Biochemist: The target is a cupin domain-containing protein, with this sequence: MLVKKSDSIKIENSKDCTVHEYPYPSELFSFATAHINGRYPDKGRVTNLNCEETYYVISGFGTVHSEFGEFKLEVGDLYFFKKGEIYWVEGSNLHIILVNAPKWSPEQHKEVE

The starting design is a 75-residue minibinder: GREEIRELIRQLEALIEELEAELVFYKKLRIAAILEGGPSSEEAQAYKEVLEFYYAMWRAARRMLRDARDELAAQ

A model of the two together, with the target as the first chain:
């Protein structure tokens, strides 16, 4: 099954962060792309309670500010977020692939101070 | 006052929970429509628009909740 970018759900988290969530007809994982040019979230920190998440860097650069340290991201790098890992991200035209396992859902995503 | 802010927080928490349930529900309907008629079908596209609307409301409500919590903590 071909899924085009025009089939994705565009989610504008803020002026600094736009996500395209692709419809995947399975519960095994979910796939999205994001553009971060500034801060995500715009304030505080976030976590995923029930899924793991992977950033893969397509272009640009940034920094993951995790509870486990600060990690610079460059093209071709991958950052693996554990379930419950608390973080915020800064990006300079950072374009990433997001993979979540199991499938991402909104009720498990939390904002933290 | 603080009690008004606490009431707003309770209302926003209830709204966010409702929006999350709607998002889960419409995501399932969209997947069913995709499996039946493909991702570009009229039904799948209609659910995409509904989901984009609910995601926008969910993000706005979460920002309002954070702002209300920050205001309460400052008092």
């Amino acid at each position: 099954m071909l899924v085009k970018k025009s089939d994705s759900i565009k989610i504008e988290n803020s002026k600094d962060c736009t996500v395209h969530e692709y419809p995947y007809p399975s519960e095994l994982f979910s796939f999205a792309t994001a553009h971060i040019n500034g801060r995500y979230p715009d304030k505080g920190r976030v976590t995923n309670l029930n899924c793991e998440e992977t950033y893969y860097v397509i272009s640009g650069f940034g920094t993951v500010h995790s509870e486990f340290g600060e990690f610079k991201l460059e093209v071709g790098d991958l950052y693996f977020f554990k379930k419950g890992e608390i973080y915020w991200v800064e990006g300079s035209n950072l374009h990433i692939i997001l993979v979540n396992a199991p499938k991402w859902s909104p009720e498990q995503h939390k904002e933290v101070e | 006052g603080r009690e008004e802010i606490r009431e707003l927080i309770r209302q926003l928490e209830a709204l966010i929970e409702e929006l999350e349930a709607e998002l889960v529900f419409y995501k399932k309907l969209r997947i069913a429509a995709i499996l039946e008629g493909g991702p570009s079908s009229e039904e799948a596209q209609a659910y995409k628009e509904v989901l984009e609307f609910y995601y926008a409301m969910w993000r706005a409500a979460r920002r309002m909740l954070r702002d209300a919590r920050d205001e309460l903590a400052a008092q």

Where does it sit?

Structural biologist: Its two helices lie across target strands, loops and short helical turns, where nonpolar Ile9, Pro23, Trp104 and Pro106 mix with charged Asp7, Glu21, Asp42 and Lys43. Every structure and binding effect we discuss is computed, not measured.

Biochemist: Should the E20A/L23I mutant bind worse than the starting design?

Structural biologist: No, it is predicted to bind better, and becomes the parent for further substitutions. Binder Ala20 still rests against target Pro106 and Glu107, Ile23 stays on Pro106, and binder Val24 now reaches that proline too. Removing a negative charge beside Glu107 may help, but neither substitution is tested alone.

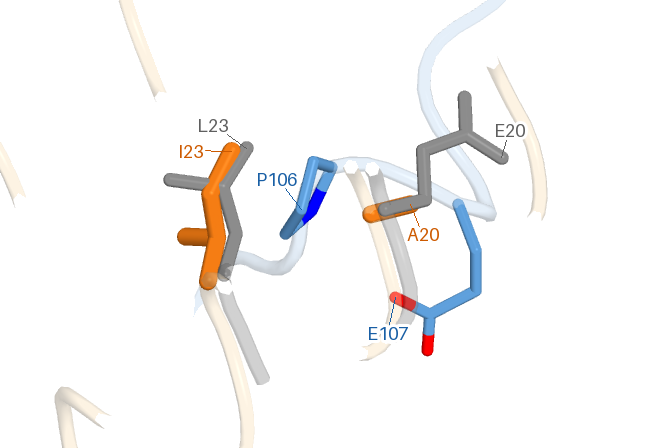
E20A/L23I beside target Pro106 and Glu107, with old side chains gray, new ones orange and target residues blue. In every panel, a dashed line is a polar contact in that particular model; the discussion ignores those that don't recur across predictions.

Biochemist: How would K27P/L51N/Y55F change the interaction?

Structural biologist: It is expected to weaken it greatly, and the mutant cannot be placed reliably on the target. In the parent, Lys27 forms a salt bridge and Tyr55 a hydrogen bond with target Glu21, while Leu51 covers target Ile9. Losing both partners of Glu21, making a nonpolar contact polar and putting proline in a helix could all contribute.

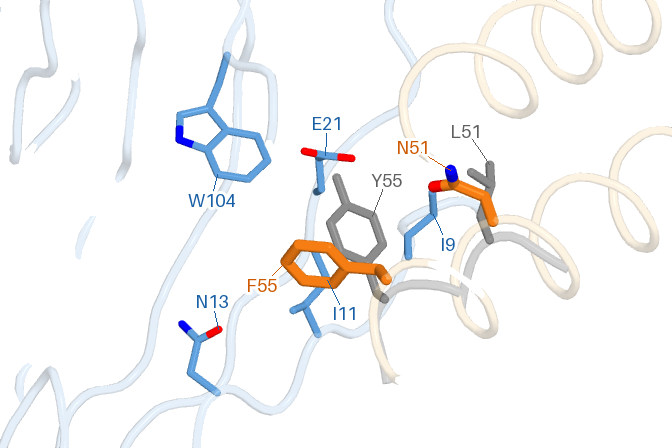
Y55F and L51N laid onto the parent's pose, near target Ile9, Ile11, Glu21 and Trp104.

Biochemist: Does L35Y/R59K/R66Y hurt binding?

Structural biologist: Yes, it hurts predicted binding. Binder Tyr35 keeps the contact with target Pro25, but Lys59 holds only target Asn13, where arginine also reaches Ile11 and Glu12. Tyr66 lies against target Lys43 and Gly44 and gives up the salt bridge to Asp42, which binder Arg63 takes over. Any of the three could be responsible.

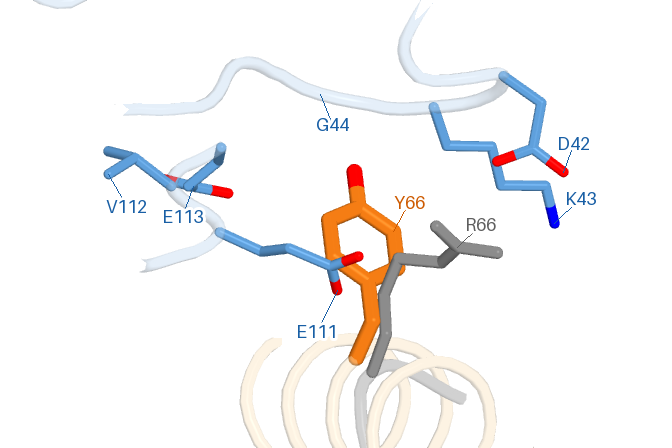
R66Y with target Asp42, Lys43, Gly44 and nearby residues.

Biochemist: Should K27P/R66F bind worse than the parent?

Structural biologist: Yes, far worse in the model. The salt bridges from these positions to target Glu21 and Asp42 disappear, and the binder's first helix loses some packing against target Pro23, Pro25 and Glu107. New salt bridges from binder Arg63 and Asp67 do not compensate. I suspect proline distorts the helix, since both mutants carrying it fare so poorly.

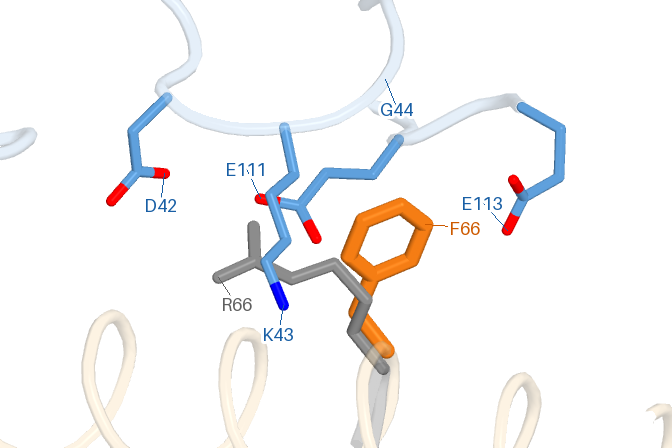
R66F near target Asp42, Lys43, Gly44 and Glu113.

Biochemist: What would I31V/E52N do to the interaction?

Structural biologist: It would weaken it, by the prediction. Binder Ile31 spans target Pro23, Tyr24 and Pro25, whereas the smaller valine reaches only Pro25. Asn52, shorter than glutamate, loses the hydrogen bond to the backbone of target Lys10 and just grazes Ile9.

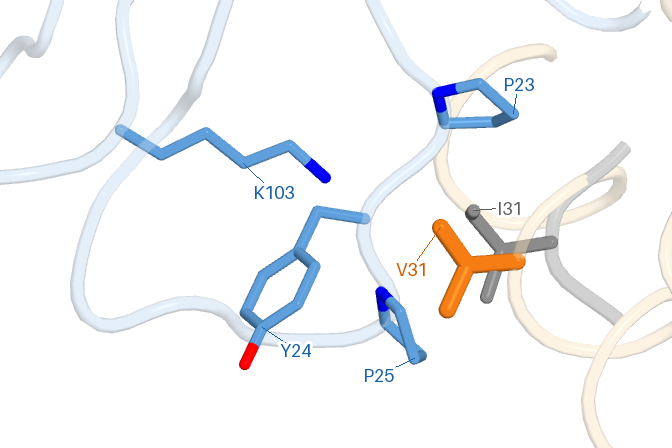
I31V beside target Pro23, Tyr24 and Pro25.

Biochemist: Does V24T hurt binding?

Structural biologist: No, computed binding is essentially unchanged, so the parent stays. Valine's contact with target Pro106 gives way to a hydrogen bond from threonine to Glu107, and binder Lys27 gains one to the backbone of target Trp104. It looks like an even trade.

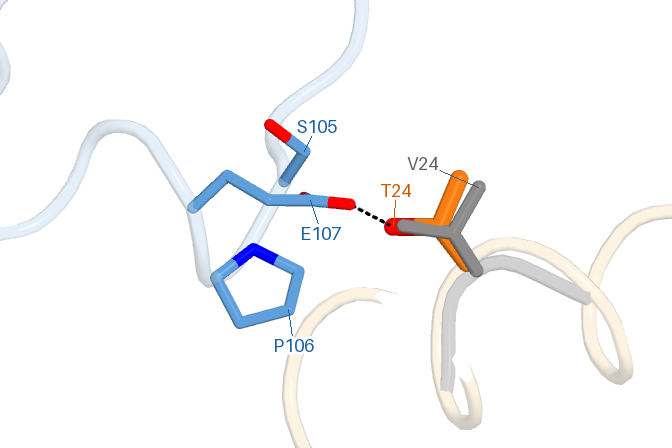
V24T with target Ser105, Pro106 and Glu107.

Biochemist: Would you expect K48Y to bind worse than the parent?

Structural biologist: Yes, it is predicted to be worse. Binder Lys48 hydrogen-bonds to the backbone of target Ser6 and leans on Asp7; tyrosine shifts to the Ser8 backbone and Ile9. A flexible, positive side chain may better suit the neighborhood of acidic Asp7.

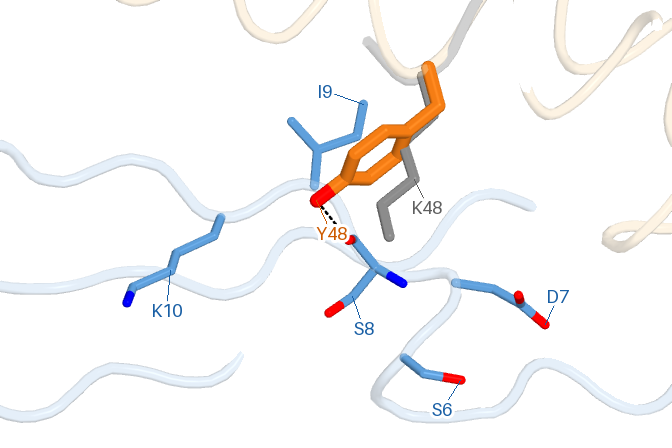
K48Y alongside target Ser6 through Lys10.

Biochemist: How would E52Q change things?

Structural biologist: It likely wouldn't change predicted binding. Binder Glu52 touches target Ile9 and hydrogen-bonds to the Lys10 backbone, while glutamine only brushes that stretch. Those contacts seem dispensable here, though the parent keeps glutamate.

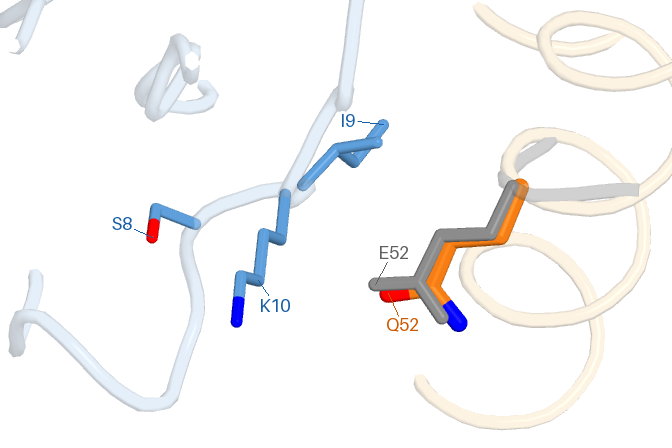
E52Q near target Ser8, Ile9 and Lys10.

Biochemist: Does K28R/R30Y/R59K hurt binding?

Structural biologist: No, it helps in the model, and this becomes the parent. Binder Tyr30 retains arginine's hydrogen bond to the backbone of target Asp7 and its contact with Pro23, and adds Ile9. Binder Leu35 also gains target Met1. Arg28 sits near a like charge, target Lys103, and Lys59 again narrows its contacts to target Asn13. An aromatic ring on nonpolar surface is a plausible source of the gain, but it is not isolated.

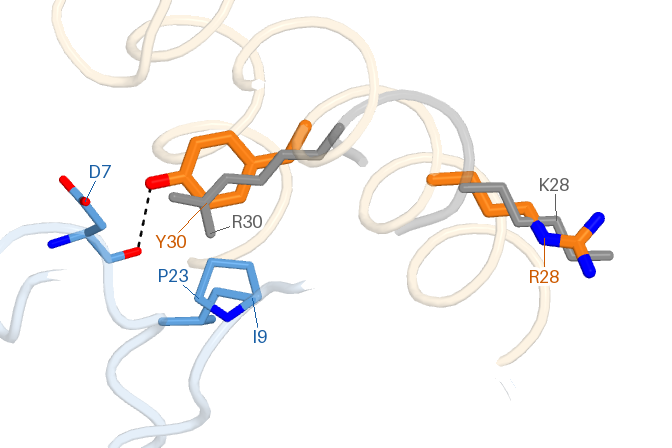
R30Y and K28R, with target Asp7, Ile9 and Pro23.

Biochemist: Should D70E bind worse than this new parent?

Structural biologist: No, it is expected to bind about the same, and is not kept. Either acid forms a salt bridge with target Lys43. Glutamate avoids the close approach to target Glu113, without evident benefit.

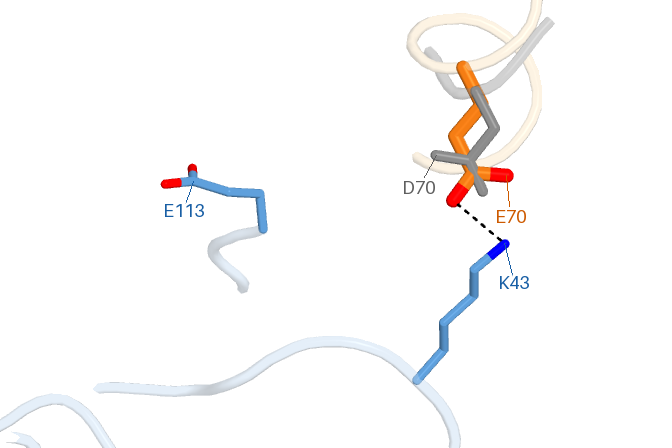
D70E with target Lys43 and Glu113.

Biochemist: How would V24T/E52Q affect the interaction?

Structural biologist: It is predicted to weaken it. Binder Thr24 again swaps target Pro106 for a hydrogen bond to Glu107, while Gln52 preserves the bond to the target's Lys10 backbone. Each is neutral alone in the earlier parent, and the contacts don't explain why the pair costs something here.

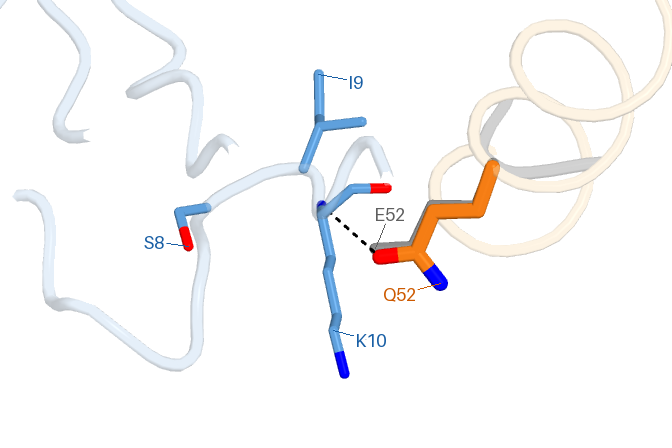
E52Q beside target Ser8, Ile9 and Lys10.

Biochemist: Does R62Q hurt?

Structural biologist: No, modelled binding is essentially unchanged, and the parent stands. Binder Arg62 hydrogen-bonds to target His109 and forms a salt bridge with Glu111; glutamine merely touches Glu111, while binder Trp58 picks up His109. Such polar bonds may yield little net gain because water competes for them.

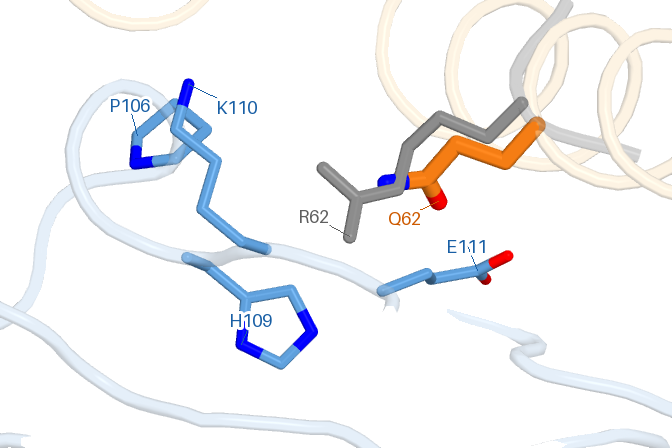
R62Q near target Pro106, His109, Lys110 and Glu111.

Biochemist: Should E43D bind worse than the parent?

Structural biologist: No, the prediction is about the same, so it is left behind. Neither acid at binder position 43 makes lasting contact with the target.

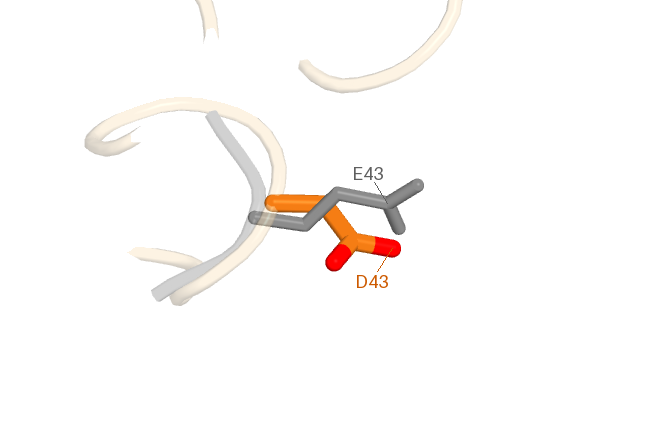
E43D, with no target residue close enough to draw.

Biochemist: What would I31V/R62Q do?

Structural biologist: Probably nothing to computed binding, and the parent remains. This time binder Val31 reaches target Pro23, Tyr24 and Pro25, as isoleucine does. Gln62 again sheds arginine's polar bonds, while binder Arg66 pairs with target Glu111. Valine thus seems tolerable when that patch stays covered.

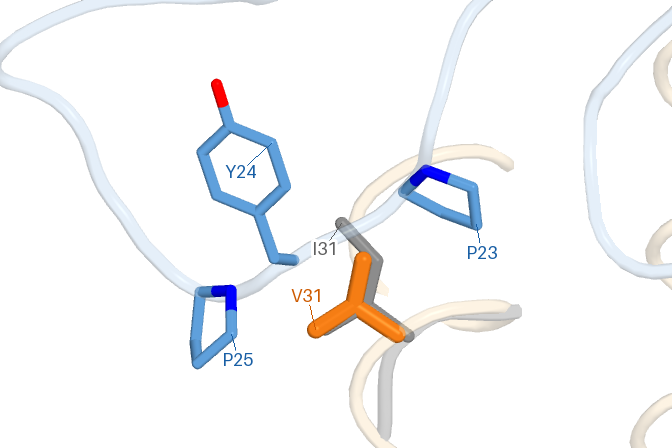
I31V with target Pro23, Tyr24 and Pro25.

Biochemist: Does Y54K hurt binding?

Structural biologist: No, it is predicted to help, and the mutant becomes the parent. Neither tyrosine nor lysine here touches the target consistently, and binder Ile34 loses target Met1, so the contacts don't account for the gain.

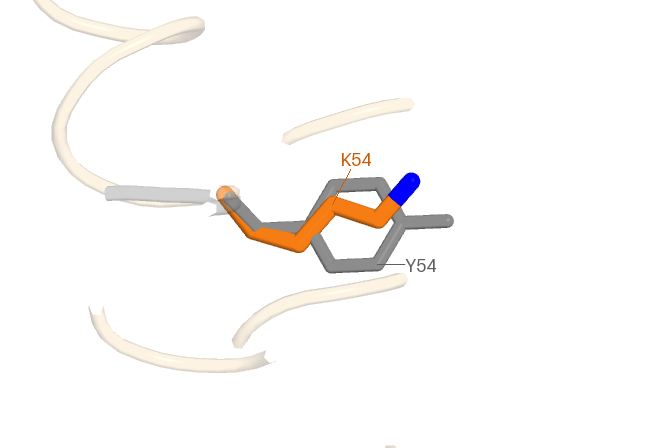
Y54K, with no target residue near enough to show.

Biochemist: Should A20G/I23Q bind worse than that parent?

Structural biologist: Yes, the model has it binding worse. Binder Ala20 contacts target Pro106 and Glu107, whereas glycine hardly reaches Pro106. Gln23 still meets that proline, but brings a polar amide to a nonpolar ring. Glycine may also loosen the helix.

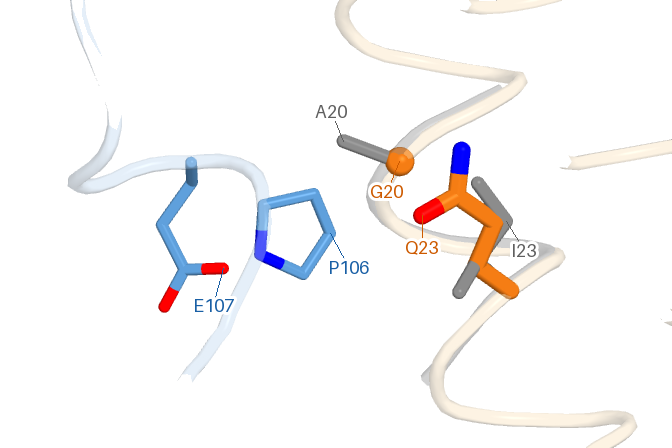
A20G/I23Q beside target Pro106 and Glu107.

Biochemist: Which design comes out best overall?

Structural biologist: The one carrying E20A/L23I/K28R/R30Y/Y54K/R59K. It has a confidently modelled interface and is predicted to bind far better than the start: GREEIRELIRQLEALIEELAAEIVFYKRLYIAAILEGGPSSEEAQAYKEVLEFKYAMWKAARRMLRDARDELAAQ

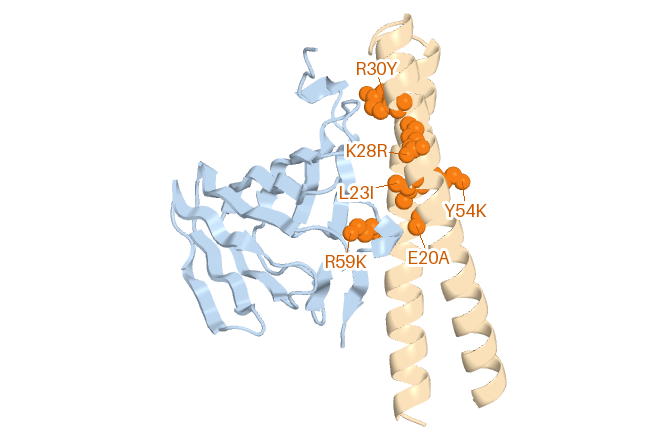
The final complex, with the target pale blue, the binder pale orange and side chains that differ from the start as orange spheres.

Biochemist: So what does this target want from a binder?

Structural biologist: The predictions favor nonpolar cover for its prolines: binder Ala20, Ile23 and Val24 around target Pro106, and binder Tyr30, Ile31, Ile34 and Leu35 over target Pro23 to Pro25. Binder Tyr30, Leu51 and Tyr55 cover target Ile9, while aromatic Tyr55 and Trp58 meet target Trp104, though their separate contributions are untested.

Around that core, the favored designs keep polar partners: binder Lys27 and Tyr55 for target Glu21, Lys48 and Glu52 for the target backbone at Ser6 and Lys10, and positive Arg66 for target Asp42. Binder position 62 tolerates glutamine, 43 and 70 take either acid, and 54 does better with lysine than tyrosine. The predictions argue against tyrosine at 48 and, from combined substitutions only, against glycine at 20 with glutamine at 23, asparagine at 52, threonine at 24 with glutamine at 52, aromatics at 66 and, above all, proline at 27.